Antibody Fv design against an alphaproteobacterial peptidoglycan-binding domain

The target was a peptidoglycan-binding domain-containing protein from Alphaproteobacteria, possibly a single domain of it: MDAVAGGRLGPGESGRLVEDLQADLAAFGYGLRVHGRYDDETRAVVGAFQRHWRQARVDGIADLETRGRLARLLRERV

The starting Fv, numbered sequentially along each chain, was: VH: EVKLVESGGGLVQPGGSLTLSCATSGFTIKNAPMYWVRQTPEKRLEWVAYILGGDDQKYYSDAVKGRFTISRDNAKNTLFLQMSRLKSEDTAVYYCARLISGYLLYWGQGTSVTVSS VL: DVVMTQTPLSLPVSLGDQASISCRSSQSLVDSNGINSLHWYLQKPGQSPKLLIYKASNRASGVPDRFSGSGSGTDFTLKISRVEAEDLGVYFCSQRLHSPTVTFGGGTKLEIK

The two are predicted to dock like this:
Amino acid sequence: MDAVAGGRLGPGESGRLVEDLQADLAAFGYGLRVHGRYDDETRAVVGAFQRHWRQARVDGIADLETRGRLARLLRERV
Amino acid sequence: EVKLVESGGGLVQPGGSLTLSCATSGFTIKNAPMYWVRQTPEKRLEWVAYILGGDDQKYYSDAVKGRFTISRDNAKNTLFLQMSRLKSEDTAVYYCARLISGYLLYWGQGTSVTVSS
Amino acid sequence: DVVMTQTPLSLPVSLGDQASISCRSSQSLVDSNGINSLHWYLQKPGQSPKLLIYKASNRASGVPDRFSGSGSGTDFTLKISRVEAEDLGVYFCSQRLHSPTVTFGGGTKLEIK
């Protein structure tokens, strides 16, 4: 049962998963607040990440592919 | 290379105060969520406090709320834990740790705090 | 608040044995995206904890393939297919999905008979 319906984070969402996304973007090198709310700043930074690392679609929505790529890149830096 | 080094532990009498430091290198502490986690003499791991990024939102376990303060100095890349009104139950090894991807990926070596008469 | 229960608390083994450690959560650790937010740490003697398995079944960097994690929801298992001396220490399961924040199981000490 590995299929995940949804698995995206986007504008208006809040909580621990958004907090983790923001922490990872900050760890990757982006200057954004880590407060658990998917605000305009978060959307802009996700878009910036996508422009460099997942160019197929740059929409500022942290879908499974975007989140997976970020996590993988962070692991490889260490 | 990410590195975390705690210091400032020691022997203190009940009711005393102590400030722990966590010197970090290899990343910028600004906007990085950071934790203090302690390990009791019984080897149980317990979160103590954490600080989020940006707005410096701070959270404390019920065991330490009102007595401990977490903070950071971004210019010195250093995290702190100010402890007051210490109790014997606060005896532990204190670790600082960095949150990545929802888990504590980097830990310091720990600093020992003993609260005893 | 979530309660994390590990069994056994002590696990004596001979080198080369298979080892199995259980972790149970009082609440489901499946997040809103269907991911099991259960992690395992190993604390070797004299060291701080170090990430071993993340999100139930993924090995951290540098972790040998004799370590495997499995389980879903509330019941999780860590297995070591062939225990080596470097595997000795205390294993902790952990979650951060639920209130209050990161919490740990009570630990399982893997030690040589």

All structures and binding effects here were inferred by computation, not observed.

In the first round, heavy-chain I100V gave essentially no change in predicted affinity. This CDR-H3 isoleucine had only grazed target D24, A27 and L74, and the shorter valine rested against L74. Heavy-chain G53 lost its backbone hydrogen bond with target V34. Either branched hydrophobic residue seemed to suit the site, and the starting design remained the template, the best design so far.

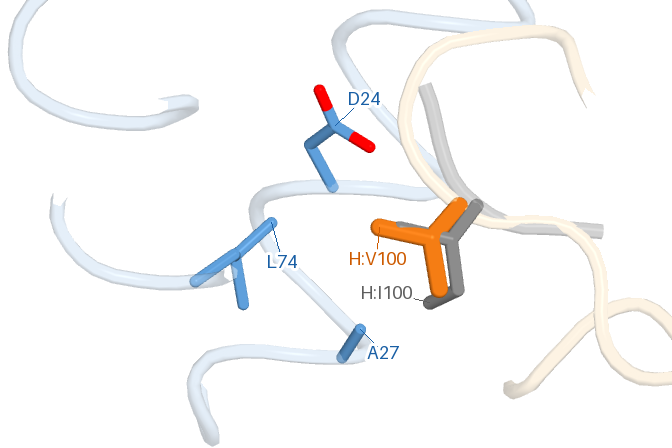
Heavy-chain I100V beside target D24, A27 and L74, with the old side chain gray, the new one orange and target residues blue. In every panel, a dashed line is a polar contact in that particular model; the text counts only contacts that most of the models share.

When light-chain Y54F was modeled, the complex was about as stable as before. The framework tyrosine had both lain against target R75 and hydrogen-bonded to it. Phenylalanine kept only the packing, suggesting that the hydroxyl contributed little. The template stayed the same.

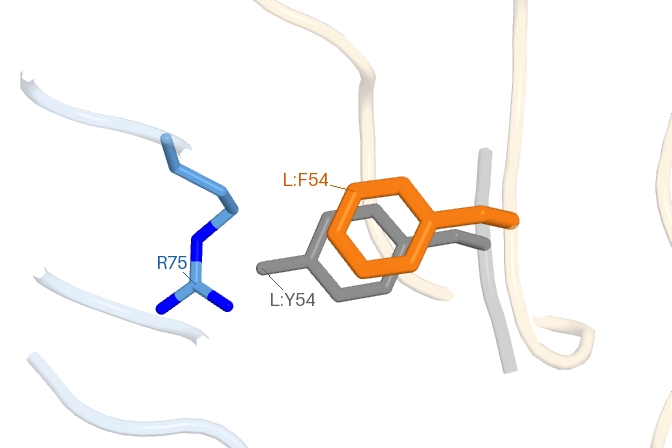
Light-chain Y54F beside target R75.

Heavy-chain R98S with light-chain Y54D/L97F/P100I was predicted to be affinity-lowering. Light-chain D54 traded ring packing for a salt bridge with target R75, and F97 made a backbone hydrogen bond to target R16. Heavy-chain S98 and light-chain I100 lost their predecessors' faint contacts. The binder shifted, and CDR-L1 lost packing on target G7 and L17. No single substitution could be blamed, and none was kept.

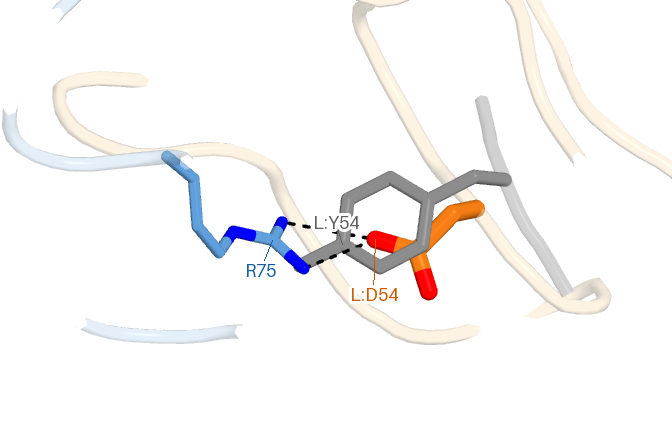
Light-chain Y54D beside target R75.

Adding heavy-chain P33R/G54T/Y106H and light-chain P100Y was expected to make binding much weaker. The complex could not be modeled reliably, so the new contacts were unknown. Heavy-chain P33 had sat against target A23 and V34, while the other three positions had only brushed the target. A long, charged arginine may have fitted that small nonpolar patch poorly, though it was not tested alone. The set was dropped.

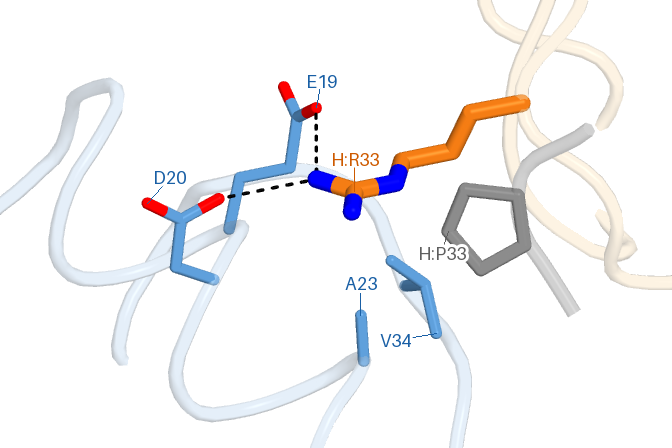
Heavy-chain P33R with target E19, D20, A23 and V34.

Heavy-chain D55E with light-chain N33D gave a gain in predicted affinity. In CDR-H2, the longer glutamate packed against target H35 and formed a salt bridge with R37. In CDR-L1, aspartate kept the asparagine's hydrogen bond to the target G7 backbone, packed against G6 and L17, and added a salt bridge with R67. Nearby, light-chain D31 paired with target R16, and light-chain L97 and S99 gained hydrogen bonds to target R16 and E19. Matching acids to the target's arginines plausibly helped, although the two effects were not separated. This variant became the template.

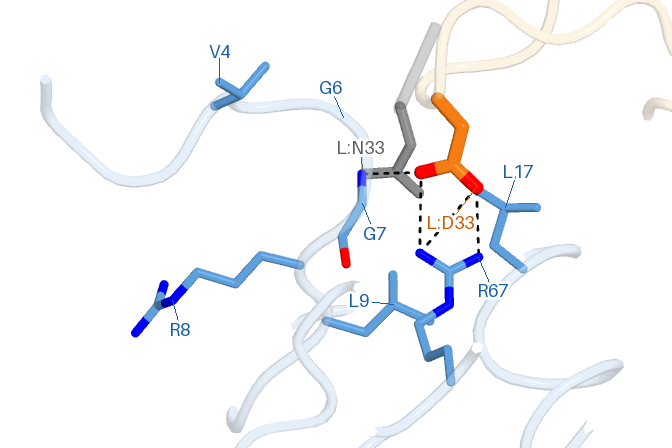
Light-chain N33D among target V4, G6, G7, R8, L9, L17 and R67.

When heavy-chain L105I was modeled, the complex was stabilized. Neither leucine nor isoleucine made a lasting target contact at this CDR-H3 position, but heavy-chain I100 now packed against target A27. The effect may have been indirect, with the beta-branched side chain adjusting the loop. The substitution joined the template.

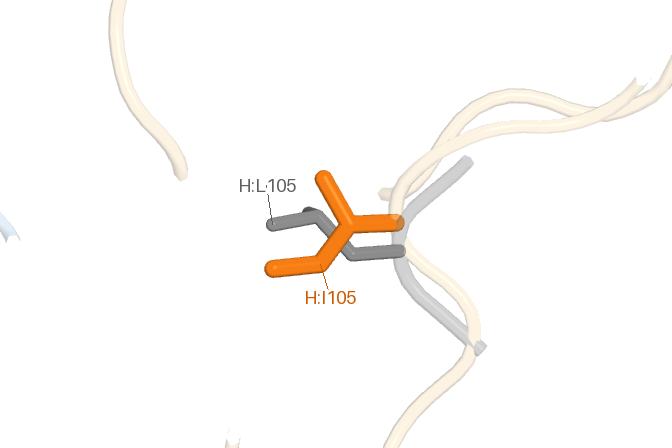
Heavy-chain L105I, with no target residue near enough to draw.

Heavy-chain I100W with light-chain R96Q was predicted to be strongly affinity-lowering. No dependable binding geometry emerged. Glutamine removed the charge with which light-chain R96 had bridged target E19 and D20, and tryptophan put a large ring where isoleucine had met the small target A27. Either could have been responsible, and both were discarded.

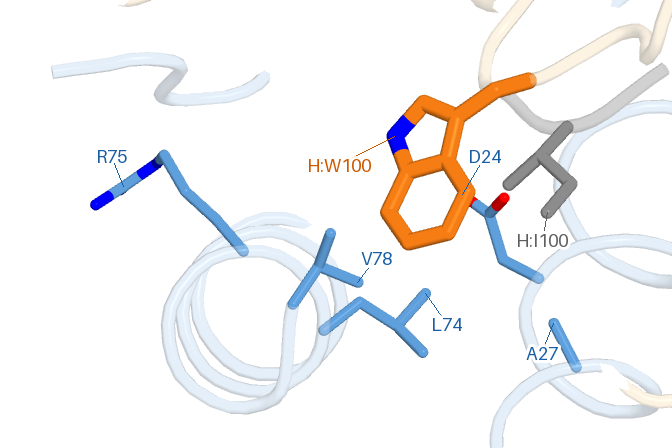
Heavy-chain I100W with target D24, A27, L74, R75 and V78.

Adding heavy-chain S101A/G102Y was expected to weaken binding greatly. S101 had hydrogen-bonded to target D24 through both backbone and side chain, whereas alanine made neither bond. Tyrosine replaced a glycine near target D20 and only skimmed D24, and heavy-chain P33 came away from target A23. Lost hydrogen bonds, added bulk or both may have unseated CDR-H3. The template was retained.

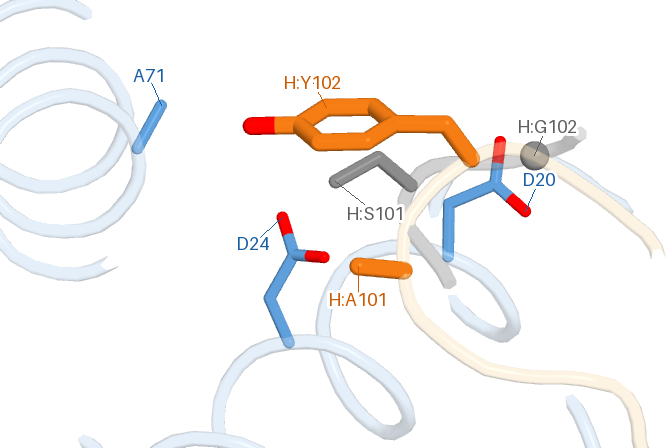
Heavy-chain S101A/G102Y with target D20, D24 and A71.

Heavy-chain G26S/Q57N with light-chain V30L/S32E brought a predicted gain in affinity. Heavy-chain N57 hydrogen-bonded to the target V34 backbone, which glutamine had not done. The others did little directly: heavy-chain S26 brushed target R77 and V78, light-chain E32 brushed L17, and light-chain L30 stayed clear. The binder repositioned, bringing heavy-chain N31 onto target A26 and heavy-chain L52 onto E19 and A23, while heavy-chain Y50 lost its bond to E19. The benefit could not be assigned to one substitution, and all four entered the template.

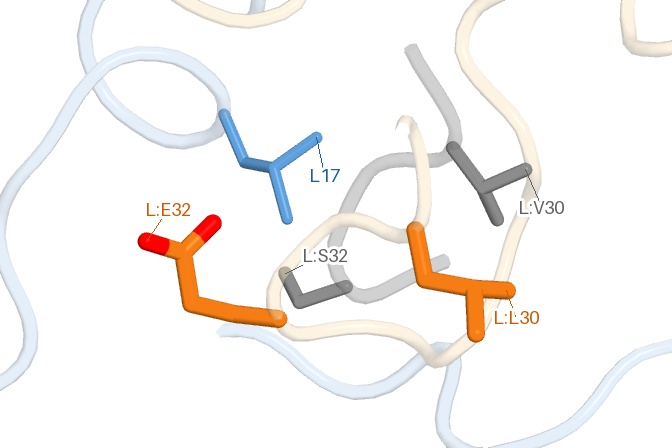
Light-chain S32E and V30L near target L17.

When heavy-chain N57D and light-chain I35S/L97I/S99R were modeled together, the complex was greatly destabilized. Light-chain R99 turned the serine's hydrogen bond with target E19 into a salt bridge, I97 kept the backbone bond to target R16, and S35 made no contact. Heavy-chain D57, however, lost the bond to the target V34 backbone, perhaps because aspartate lacks the amide donor. Heavy-chain P33 and L52 also left target A23. The new salt bridge apparently did not offset these losses, and the set was rejected.

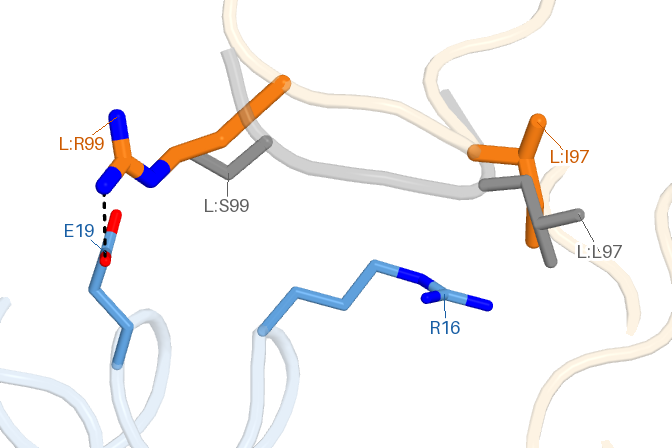
Light-chain S99R and L97I with target R16 and E19.

Light-chain S99N was predicted to be affinity-lowering. Like serine, asparagine packed against target R16 and hydrogen-bonded to E19, so the contacts did not explain the loss. This CDR-L3 position may simply favor a small side chain. Serine was kept.

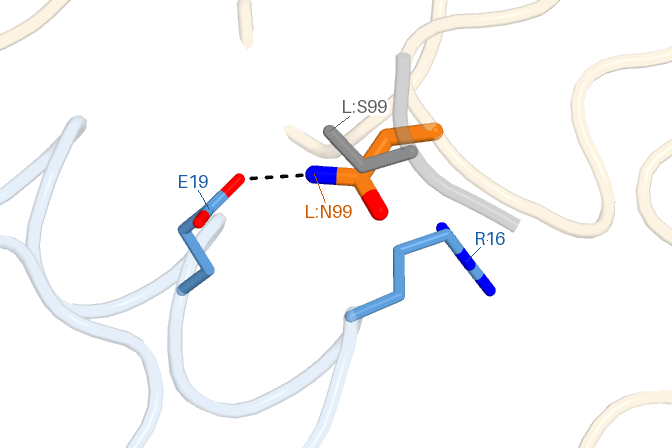
Light-chain S99N with target R16 and E19.

Adding light-chain L97Y was expected to make binding far weaker. The backbone hydrogen bond to target R16 survived, but light-chain D31 no longer packed against target L17. The bulky ring may have disturbed neighboring CDR-L1, although that one lost contact hardly accounted for so large an effect. The template kept leucine.

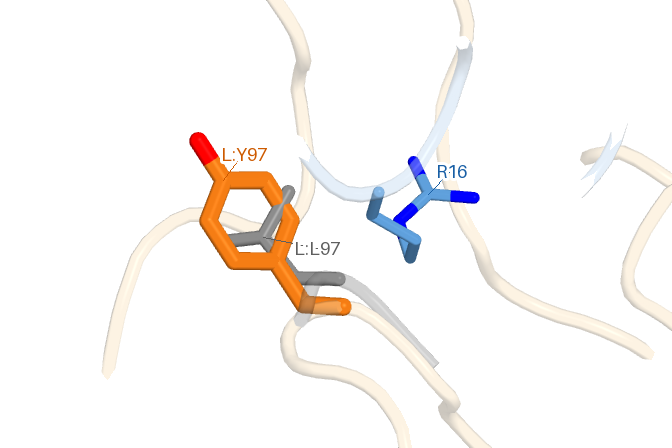
Light-chain L97Y beside target R16.

Heavy-chain R98S, on its own, gave a large loss in predicted affinity. Arginine had made only glancing contact with target A27 and L74, and serine made none. Yet the binder shifted, and heavy-chain L52, N57 and I100 lost contacts with target A23, V34 and A71, respectively. Sitting at the base of CDR-H3, the arginine probably supported the loop's shape. It stayed in the template.

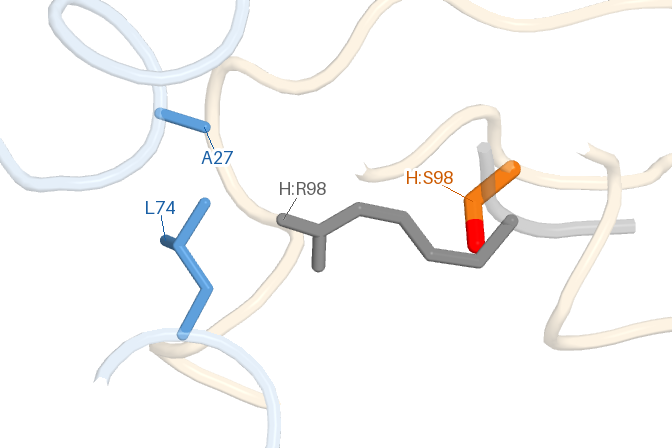
Heavy-chain R98S with target A27 and L74.

When heavy-chain Y59G and light-chain D33S were modeled, the complex was destabilized. Light-chain S33 hydrogen-bonded to target G7 and R67 but gave up the R67 salt bridge and the packing on L17. Light-chain D31 also lost its salt bridge with target R16. Glycine removed a ring that had grazed target E19, and heavy-chain L52 left target A23 and V34. Both weaker charge pairing and looser CDR-H2 packing may have contributed, and neither substitution was kept.

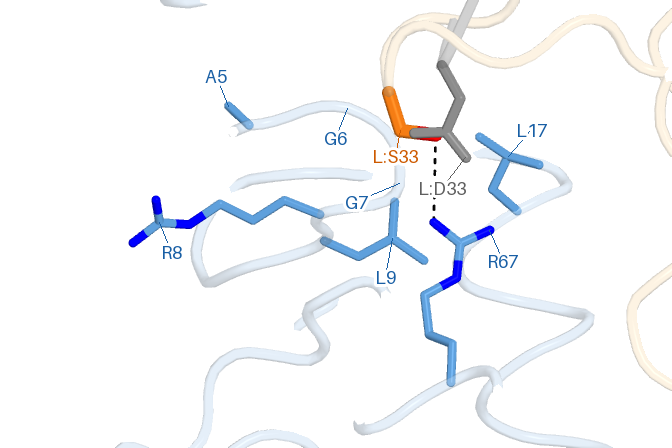
Light-chain D33S among target A5, G6, G7, R8, L9, L17 and R67.

Light-chain S37N was predicted to be affinity-lowering. Asparagine hydrogen-bonded to target R16, which serine had scarcely reached. The binder moved, however, and heavy-chain N31, L52 and N57 lost contacts with target A26, A23 and V34. The new bond seemed to come at the expense of fit elsewhere, and the template was unchanged.

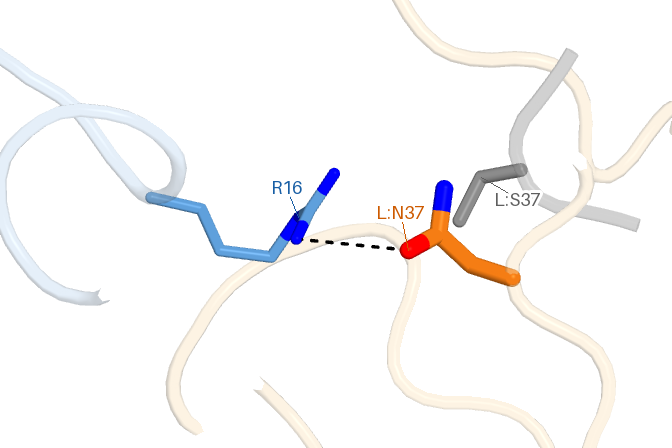
Light-chain S37N beside target R16.

Adding heavy-chain P33L/Y50N/R98W and light-chain D31E was expected to weaken binding sharply. Heavy-chain L33 packed against target E19 and V34 instead of A23, W98 lay against target A27, and N50 made no steady contact. Light-chain E31 kept the salt bridge with target R16 but lost L17. The binder shifted, and heavy-chain L52 left target E19 and A23. Removing heavy-chain R98, already unfavorable with serine, was a plausible but unisolated cause. The set was dropped.

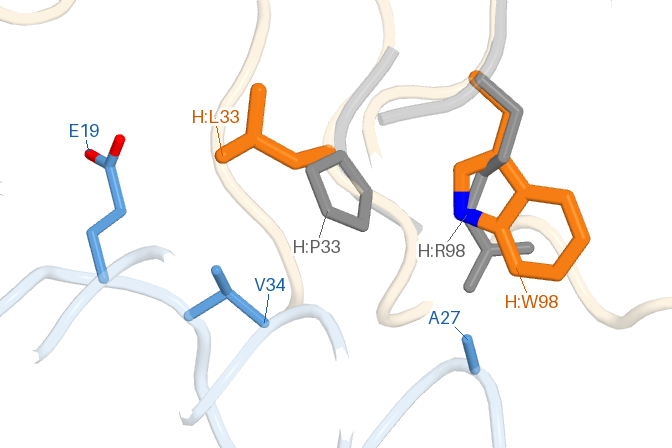
Heavy-chain P33L and R98W with target E19, A27 and V34, the old binder overlaid on the new pose.

Heavy-chain S101T with light-chain D33S/I35T/S37V produced a large predicted loss in affinity. Heavy-chain T101 kept the backbone bond to target D24 and added packing on A71. Light-chain S33 again reduced the salt bridge with target R67 to a hydrogen bond, while T35 and V37 made little or no contact. The binder moved, losing heavy-chain contacts with target A23, A26 and V34. The cause could not be narrowed to one substitution, and none was carried forward.

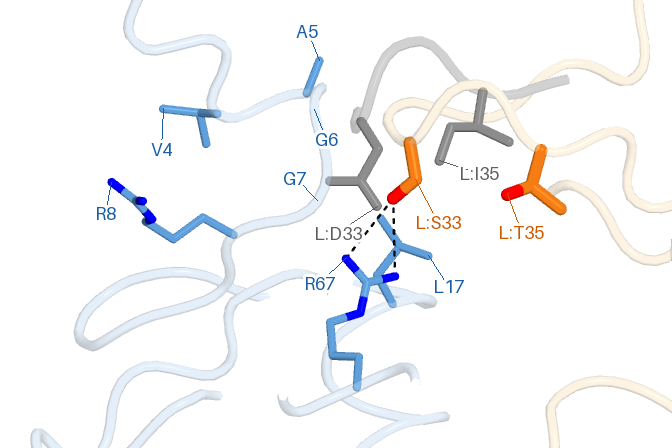
Light-chain D33S and I35T with target V4, A5, G6, G7, R8, L17 and R67.

When light-chain L97V was modeled, the complex was essentially unaffected. Valine made the same backbone hydrogen bond to target R16 as leucine. Since tyrosine had kept that bond too, the difference probably lay in how easily a compact aliphatic side chain fitted within the binder. The template stood.

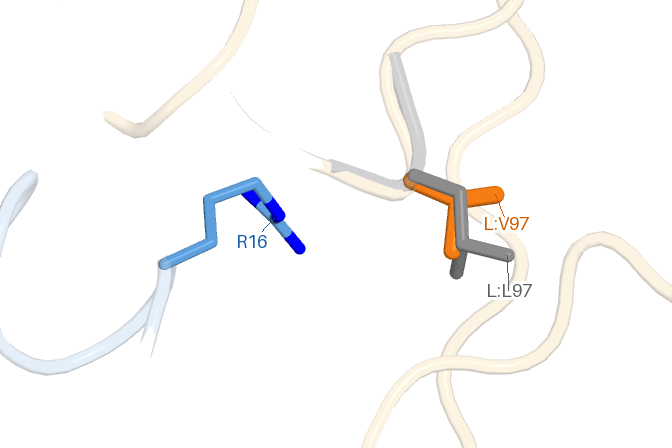
Light-chain L97V beside target R16.

The best design carried heavy-chain G26S/D55E/Q57N/L105I and light-chain V30L/S32E/N33D. It was predicted to bind far better than the starting Fv, with a confidently modeled interface: VH: EVKLVESGGGLVQPGGSLTLSCATSSFTIKNAPMYWVRQTPEKRLEWVAYILGGEDNKYYSDAVKGRFTISRDNAKNTLFLQMSRLKSEDTAVYYCARLISGYLIYWGQGTSVTVSS VL: DVVMTQTPLSLPVSLGDQASISCRSSQSLLDEDGINSLHWYLQKPGQSPKLLIYKASNRASGVPDRFSGSGSGTDFTLKISRVEAEDLGVYFCSQRLHSPTVTFGGGTKLEIK

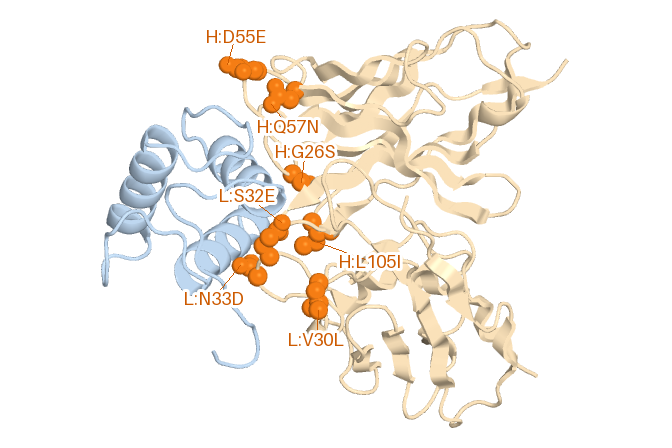
The whole final complex, with the target pale blue, the binder pale orange and side chains that differ from the start as orange spheres.

The predictions favored a light chain that complemented the target's charges: acids at positions 31 and 33 for target R16 and R67, arginine at 96 for D20, and a small serine at 99 for E19. Light-chain 97 bonded to R16 through its backbone and accepted leucine or valine, while the light-chain Y54 hydroxyl was dispensable in the starting design.

On the heavy chain, they favored compact hydrophobic residues, with P33 and L52 covering target A23, I100 against A71, L74 and R75, and I105 against R75. N31 rested on target A26, and hydrogen bonds ran from N57 to the target V34 backbone, from the S101 backbone to D24, and from Y106 to the R75 backbone. Heavy-chain R98 was worth keeping despite its minimal contact.

The predictions disfavored tyrosine at light-chain 97 and asparagine at light-chain 37 or 99. Less certainly, because these came only in combinations, they disfavored bulky residues at heavy-chain 33, 100 and 102 and removing the charge at light-chain 33 or 96. An added hydrogen bond or salt bridge did not pay when the heavy chain also lost its packing on target A23.